Student: The target is a SnoaL-like domain-containing protein from Myxococcia.

Target sequence: MTKDYEAIRRLIAIYAQLLDSERREEWGQLFTEDAVFRVAGETFEGRAAIEAGIFSMREEKPAQHVLLSPVIDFDKASSARCWTDMAAHLTTESGIEVVTIARYYDRLVRSSSDGRWRYAQRTLVMGGEDLPPDIEPTPGF

Starting minibinder: MEEKVREFLLEEIEKLGGGGLEELKEVFEENRLAMIQIFYFLFPSFDPNDPKEIENPEWLRKAMERIIKVLRKKVEKRRQ

Backbone model:
């Protein structure tokens, strides 16, 4: 469990850093081959579609994504659900502004092939957006 | 900054929205925070204080197409 918590926290941090650094192929490997990513009214199915879709959908001038401490609940030794708040920042000559707040709703699996944790499902819900009815909210204390 | 972004998005919706513009704007206002967040997700370098930077038509077009698509879905749901 402790090693799995640390691996998941590493995954979450690396996700943001690879995305912000436009390390596209490496970023794609954070997802299972059949993963699903839902964002901004779109659904991308499969690693290839996620990689191509996310990098083509967004302007390539990066904001910096700051990820906050996740809630991680294990369903099995190799399966977890995760809820992570995010703030995206834009650095300008006049300062640093928070431009987006959102929450990631994730299902994670540990791949049998290499023992690495990956996103099997990821849903990004922007501040003010309705939570899709099939997405489980943050669990109770 | 949010008010300037709101005004900009409303102007772009008027230009690109097509039929049912009044209802589209109503749904935008009902969901304003979410639409602004989606817009910045798509177009993070947007600067509401420098309108001349908005002459980057590729990203503006992509962002507004997504915004209008989301708004149209909400209008359809509202009518049901």
């Amino acid at each position: 469990m402790t090693k799995d918590y640390e691996a998941i926290r590493r995954l979450i941090a690396i996700y943001a850093q690879l995305l912000d650094s436009e390390r596209r192929e490496e970023w794609g490997q954070l997802f299972t081959e059949d993963a699903v990513f839902r964002v901004a009214g779109e659904t991308f199915e499969g690693r290839a579609a996620i990689e191509a879709g996310i990098f083509s959908m967004r302007e390539e001038k990066p904001a910096q994504h700051v990820l906050l401490s996740p809630v991680i609940d294990f369903d099995k030794a190799s399966s977890a659900r995760c809820w992570t708040d995010m703030a995206a920042h834009l650095t300008t000559e006049s300062g640093i502004e928070v431009v987006t707040i959102a929450r990631y709703y994730d299902r994670l699996v540990r791949s049998s092939s290499d023992g690495r944790w990956r996103y099997a499902q990821r849903t990004l819900v922007m501040g003010g957006e309705d939570l899709p009815p099939d997405i489980e909210p943050t669990p109770g204390f | 900054m949010e008010e300037k972004v709101r005004e900009f998005l409303l102007e772009e919706i008027e230009k690109l929205g097509g039929g049912g513009l009044e209802e589209l704007k109503e749904v935008f206002e009902e969901n304003r925070l979410a639409m602004i967040q989606i817009f910045y997700f798509l177009f993070p370098s947007f600067d509401p204080n420098d309108p001349k930077e908005i002459e980057n038509p590729e990203w503006l077009r992509k962002a507004m197409e997504r915004i209008i698509k989301v708004l149209r879905k909400k209008v359809e749901k509202r009518r049901q």

All structures and outcomes here are computed predictions, with no lab measurement behind them.

The first trial is Q37I/F43G. The binder's Q37, in helix 2, rests on target T100, M126 and G127 and hydrogen-bonds to the I101 backbone, while its loop residue F43 touches target E59. What is the expected binding outcome?

Tutor: Likely impaired, so the starting sequence remains the working design. The variant gets no reliable placement on the target. Isoleucine's side chain cannot make that hydrogen bond, and glycine may loosen the loop, so either swap could be responsible.

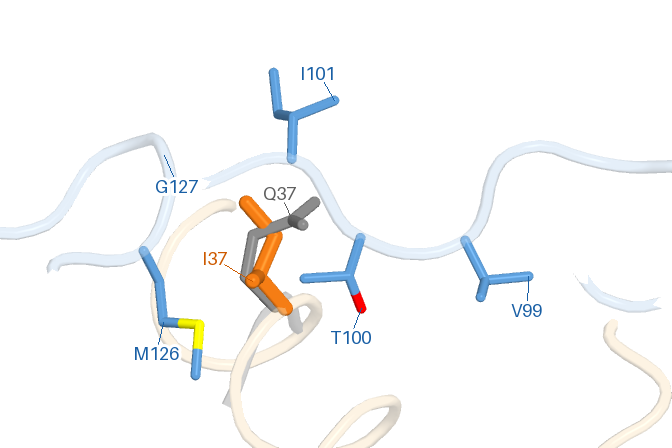
Q37I is shown near target T100, I101 and M126, with the old side chain gray, the new one orange and target residues blue. Throughout, dashed lines are the polar contacts of just the one model drawn; the discussion ignores those that don't recur across predictions.

Student: Next is F41Y/P44G. Binder F41, in helix 2, lies against target V39, M57, R58, L124 and M126, with a backbone hydrogen bond to R58. P44, in the following loop, touches target E59 and A63. Where does this variant stand?

Tutor: About level in predicted binding, and neither swap is kept. Y41 retains all those contacts except M57, and G44 makes a backbone hydrogen bond to target E59. Keeping an aromatic ring probably preserves the fit in this largely hydrophobic patch.

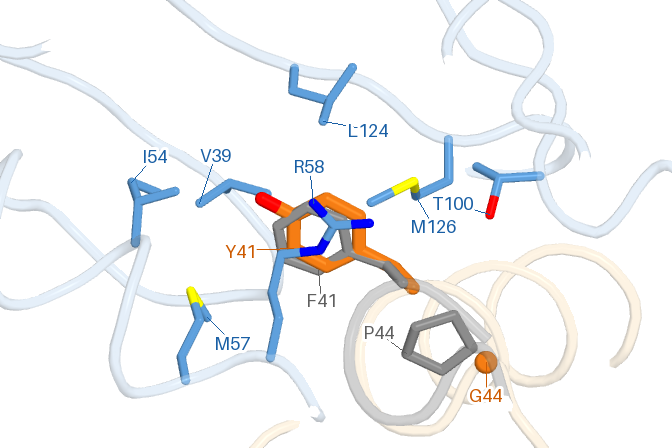
F41Y/P44G is shown with target V39, M57, R58, L124 and M126.

Student: Q37N/K73Q shortens the binder's amide beside target I101 and replaces a helix 3 lysine that only grazes target G41. Is predicted binding worse or better?

Tutor: Better, by prediction, and this becomes the working design. N37 hydrogen-bonds to the backbones of target I101 and G127 and still touches M126, while Q73 bonds to the target's G41 backbone. Both amides seem suited to exposed backbone groups, though their contributions cannot be separated.

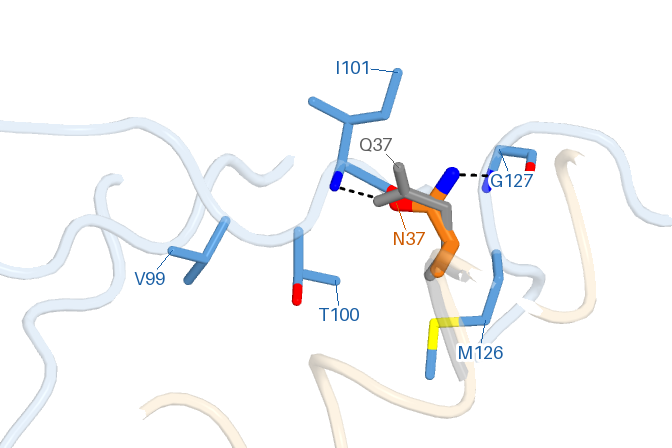
Q37N is shown with target T100, I101, M126 and G127.

Student: In Y40L/W59K, binder Y40 in helix 2 sits on target V99, and binder W59 in helix 3 covers target S56 through E59. Is the variant predicted to bind more weakly or more strongly?

Tutor: More weakly, the prediction says, so it is set aside. L40 still meets target V99, but K59 only brushes target E59 and E60, and binder N37, F41 and S45 each lose a contact. Lysine may be a poor substitute for the broad ring in this arrangement.

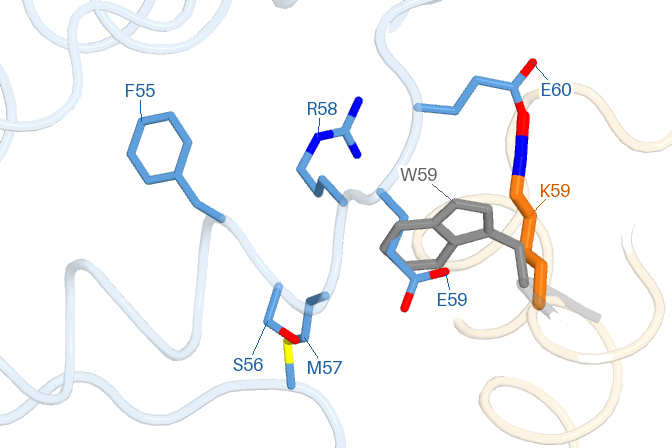
W59K is shown beside target F55 through E60.

Student: W59K/K62F replaces that tryptophan again, along with a helix 3 lysine that scarcely reaches target S56. Are we expected to lose affinity?

Tutor: Yes, predicted affinity falls, and the working design stays. K59 bonds to the target's M57 backbone and touches E59, F62 settles on M57, and binder K74 gains a salt bridge to target D130. But binder F41 loses target M57 and R58, and N37 loses M126. Suspicion falls on W59K, shared with the previous trial, though it is not isolated.

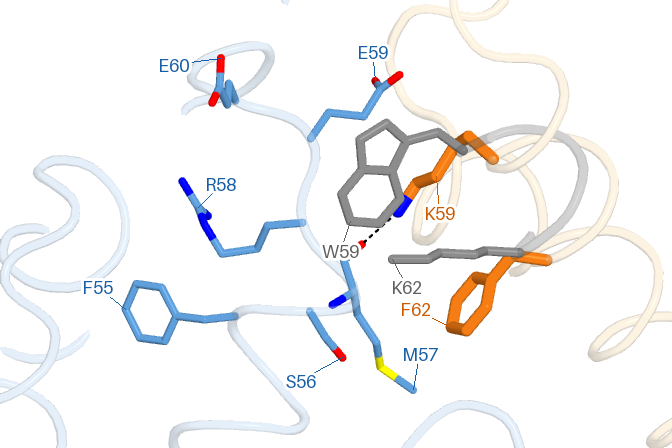
W59K/K62F is shown with target S56, M57, R58 and E59.

Student: Now F41Q/L42K, in helix 2. Binder F41 occupies the patch around target L124 and M126, while L42 leans on target M57 and shares a backbone hydrogen bond with E59. What is expected of binding?

Tutor: Likely severely impaired, with no trustworthy pose, so both swaps are dropped. Putting polar and charged groups against these greasy target side chains probably sacrifices hydrophobic burial.

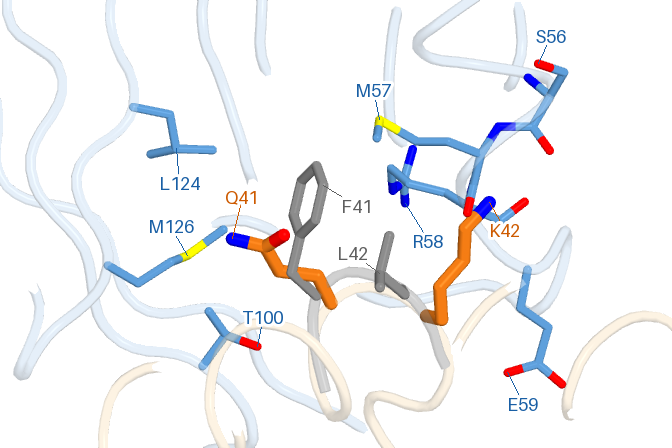
F41Q/L42K is shown with target M57, R58, L124 and M126.

Student: N37Q/W59K lengthens the binder amide that bonds to target I101 and G127, and removes the ring over target S56 through E59. Where does it stand?

Tutor: Behind the working design in predicted binding, and it is not kept. Its placement is too uncertain to read contacts from. Glutamine may fit less neatly than asparagine, but W59K clouds the comparison.

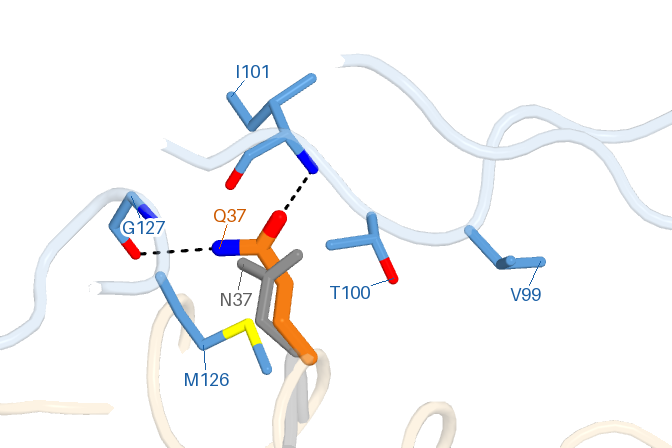
N37Q is shown with target I101, M126 and G127.

Student: Y40Q/L42P changes the binder residues lying on target V99 and M57, respectively. Is computed binding worse or better?

Tutor: Worse, as modelled, so the working design holds. Q40 hardly reaches target V99, and P42 keeps M57 but loses the backbone bond to E59. The binder shifts, trading several contacts, and its A34 leaves target G128 and E129. Proline's lack of a backbone NH and glutamine's polarity could both matter.

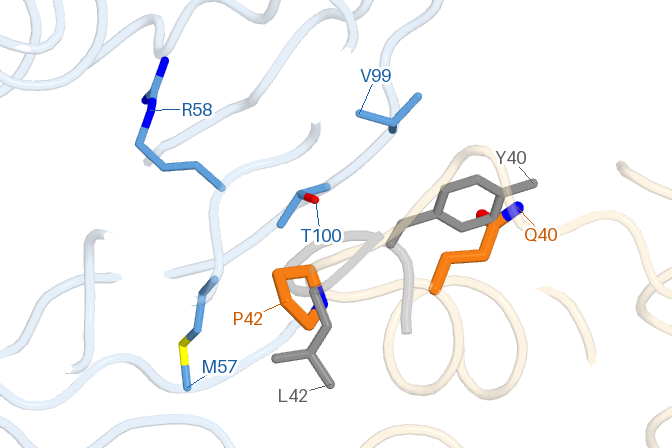
Y40Q/L42P is shown with target M57, R58 and V99.

Student: F41P/W59Y alters two binder aromatics, the one against target L124 and M126 and the one over target S56 through E59. Is it expected to bind more weakly or more strongly?

Tutor: Far more weakly, by prediction; no dependable pose emerges, and it is discarded. Proline removes the aromatic ring and may distort helix 2, although the smaller ring at binder position 59 could contribute.

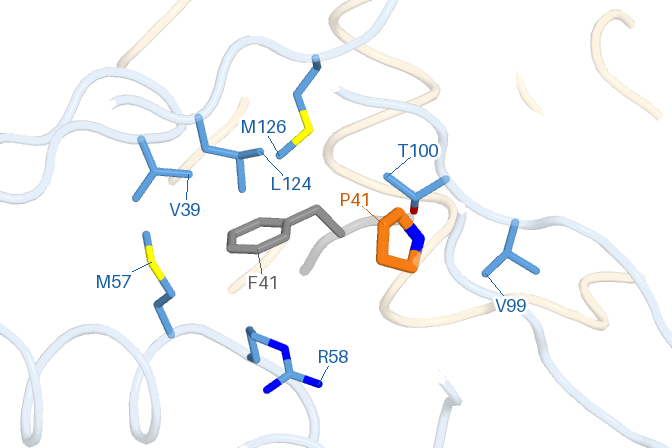
F41P is shown with target V39, M57, L124 and M126.

Student: In N37I/S45N, binder N37 bonds to the target's I101 and G127 backbones, while loop residue S45 hydrogen-bonds to target E59 and touches K61. Do we lose predicted affinity?

Tutor: Yes, predicted affinity falls steeply, with no credible placement, and neither swap stays. Both trials with isoleucine at binder position 37 fare poorly, suggesting a need for hydrogen bonding there, though each includes another swap.

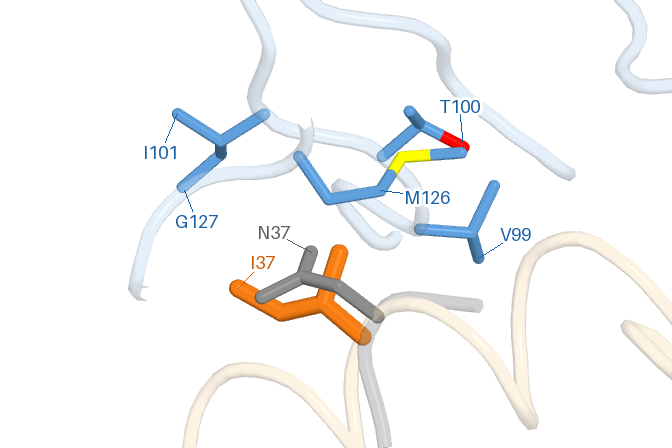
N37I is shown with target T100, I101 and G127.

Student: Next comes A34P/L42F. Binder A34, in helix 2, touches target G128 and E129, and L42 sits on target M57. What is the expected outcome?

Tutor: Binding is predicted to be impaired, so we keep the working design. P34 retains alanine's contacts and F42 adds target A40 and R58, but binder I38, F41 and S45 each lose a contact. The bulkier ring or a proline-strained helix may displace those neighbors.

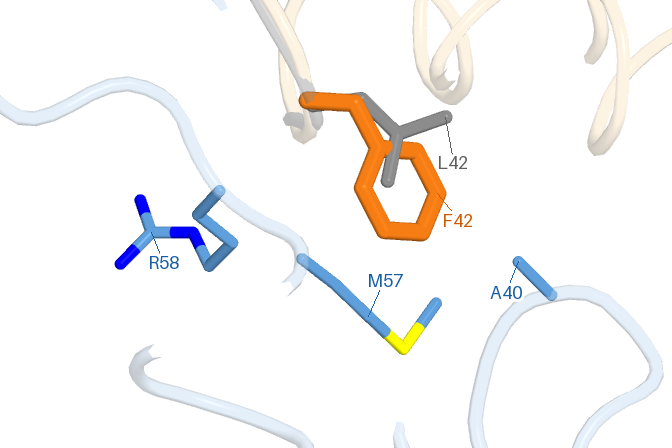
L42F is shown with target A40, M57 and R58.

Student: L42I/P44A changes the binder's leucine on target M57 and its proline on target E59. Where does that stand?

Tutor: Far behind in predicted binding, without a reliable pose, and it is dropped. The contacts offer no explanation for so large an effect. Isoleucine's branching near the backbone, or losing proline's rigidity, might disturb the end of helix 2.

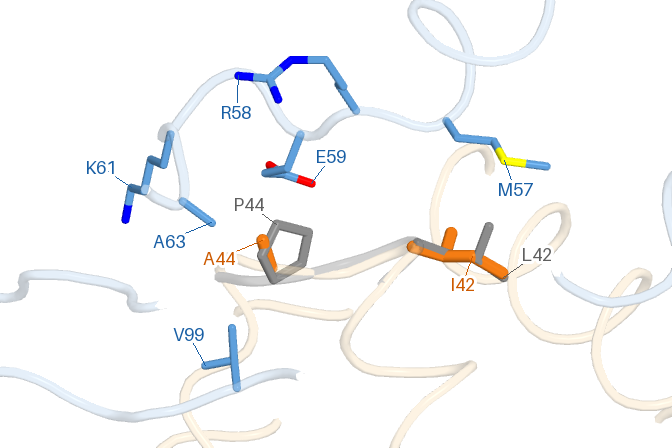
L42I/P44A is shown with target M57, R58, E59 and A63.

Student: Y40L/K62F replaces the binder's tyrosine on target V99 and its lysine near target S56, leaving W59 in place. Is modelled binding worse or better?

Tutor: Better, according to the prediction, and both swaps join the working design. L40 keeps target V99 and F62 rests on M57. Binder N37 gains hydrogen bonds to target T100 while losing M126, and binder F41 lets go of M57 and R58. Phenylalanine plausibly suits methionine better than lysine does. Each swap has lost out alongside W59K, which suggests the lysine hurt those variants.

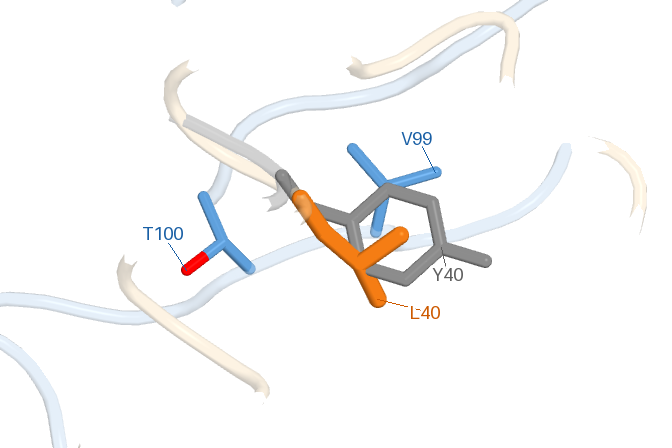
Y40L is shown with target V99 and T100.

Student: A34G/W59K trims the binder's alanine on target G128 and E129 and replaces its tryptophan, now on target M57, R58 and E59. Is it predicted to bind more weakly or more strongly?

Tutor: More strongly, the prediction says, making this the working design. The pose shifts: G34 only skims target G127 and G128, while binder M35 and I38 reach G128. Binder N37 trades its T100 hydrogen bonds for packing. K59 bonds to the target's M57 backbone and forms a salt bridge with E59.

Glycine may allow a repositioning that lets lysine pair with glutamate. Neither swap earns the credit alone, but W59K's value seems to depend on its surroundings.

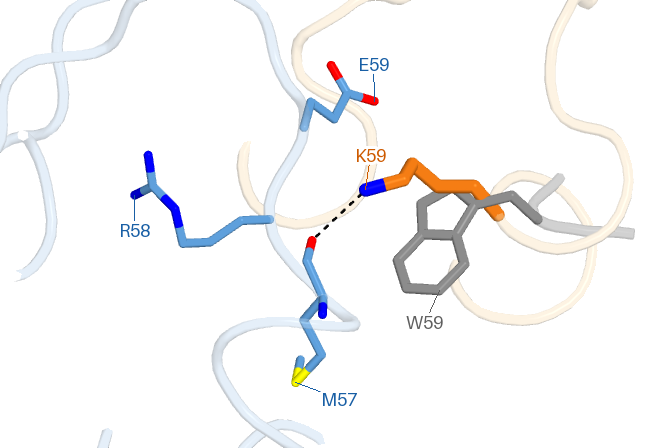
W59K is shown with target M57, R58 and E59.

Student: Now L42K/R66K. Binder L42 currently contacts target A40 and M126, while R66, in helix 3, touches target A40 and forms a salt bridge with E129. Are we expected to lose affinity?

Tutor: Yes, the predicted loss is large, and the variant is set aside with no convincing pose. R66K preserves the charge, so burying lysine at binder position 42 is the likelier problem, though arginine's reach may also matter.

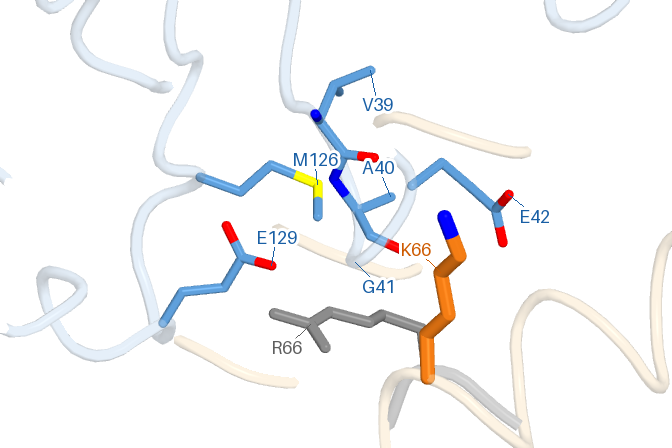
R66K is shown with target A40, E42, M126 and E129.

Student: L42M/R66P changes the same binder residues, the leucine on target A40 and M126 and the arginine paired with target E129. What is expected of binding?

Tutor: Likely greatly impaired, so neither is kept. M42 holds leucine's contacts and adds target M57, but P66 loses the salt bridge and barely meets the target. Binder F62 also loses target A40 and E42, and F41 loses A102. Proline disrupting helix 3 is a plausible cause.

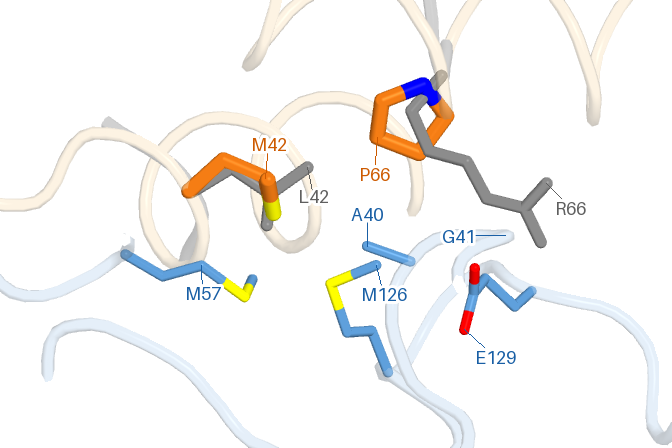
L42M/R66P is shown with target A40, M57, M126 and E129.

Student: In F41L/P44R, binder F41 now nestles among target M86, T100, A102, L124 and M126, and P44 touches target E59 and L90. Where does this variant stand?

Tutor: Far behind in predicted binding, with no dependable placement, so it is dropped. Leucine may underfill the space the ring occupies, and arginine may crowd the loop.

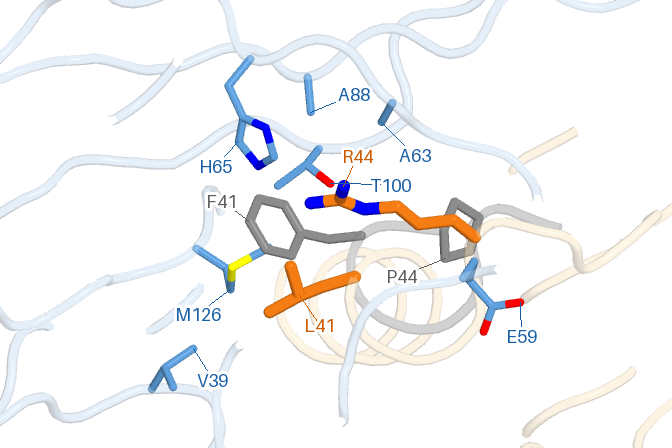
F41L/P44R is shown with target E59, A63, T100 and M126.

Student: Which design is best overall?

Tutor: The one carrying A34G/Q37N/Y40L/W59K/K62F/K73Q. Its interface is confidently modelled, and its predicted binding is far better than the starting design's.

Final sequence: MEEKVREFLLEEIEKLGGGGLEELKEVFEENRLGMINIFLFLFPSFDPNDPKEIENPEKLRFAMERIIKVLRQKVEKRRQ

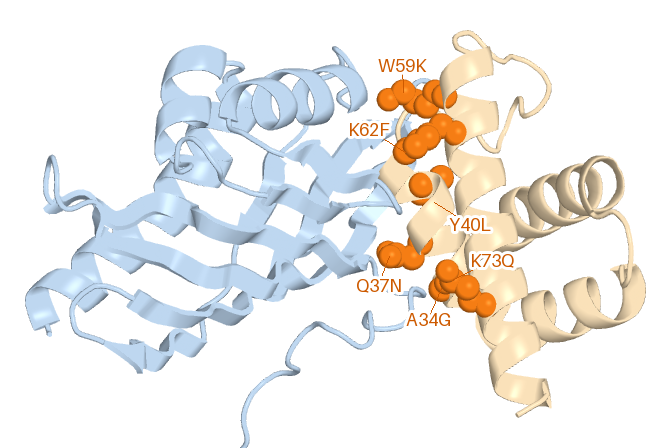
The final complex shows the target in pale blue and the binder in pale orange, with side chains that differ from the start as orange spheres.

Student: What does this target want from a binder?

Tutor: The predictions favor a hydrophobic center on helix 2: an aromatic ring at binder position 41 against target M86, A102, L124 and M126, flanked by L40 on target V98 and L42 on target A40 and M126. Beside it, they favor a short amide at binder position 37, bonding to the target's I101 and G127 backbones. In the loop, binder P44 and S45 meet target E59.

From helix 3, they favor F62 on target M57 and positive side chains facing the acidic rim: binder K59 with target E59, R66 with E129, and K74 and K77 with D130. K59 appears in a winner only together with G34, L40 and F62.

They disfavor prolines in these helices, isoleucine at binder position 37, non-aromatic residues at 41 and replacing L42, especially with lysine. Since every swap comes with a partner, these preferences remain inferences.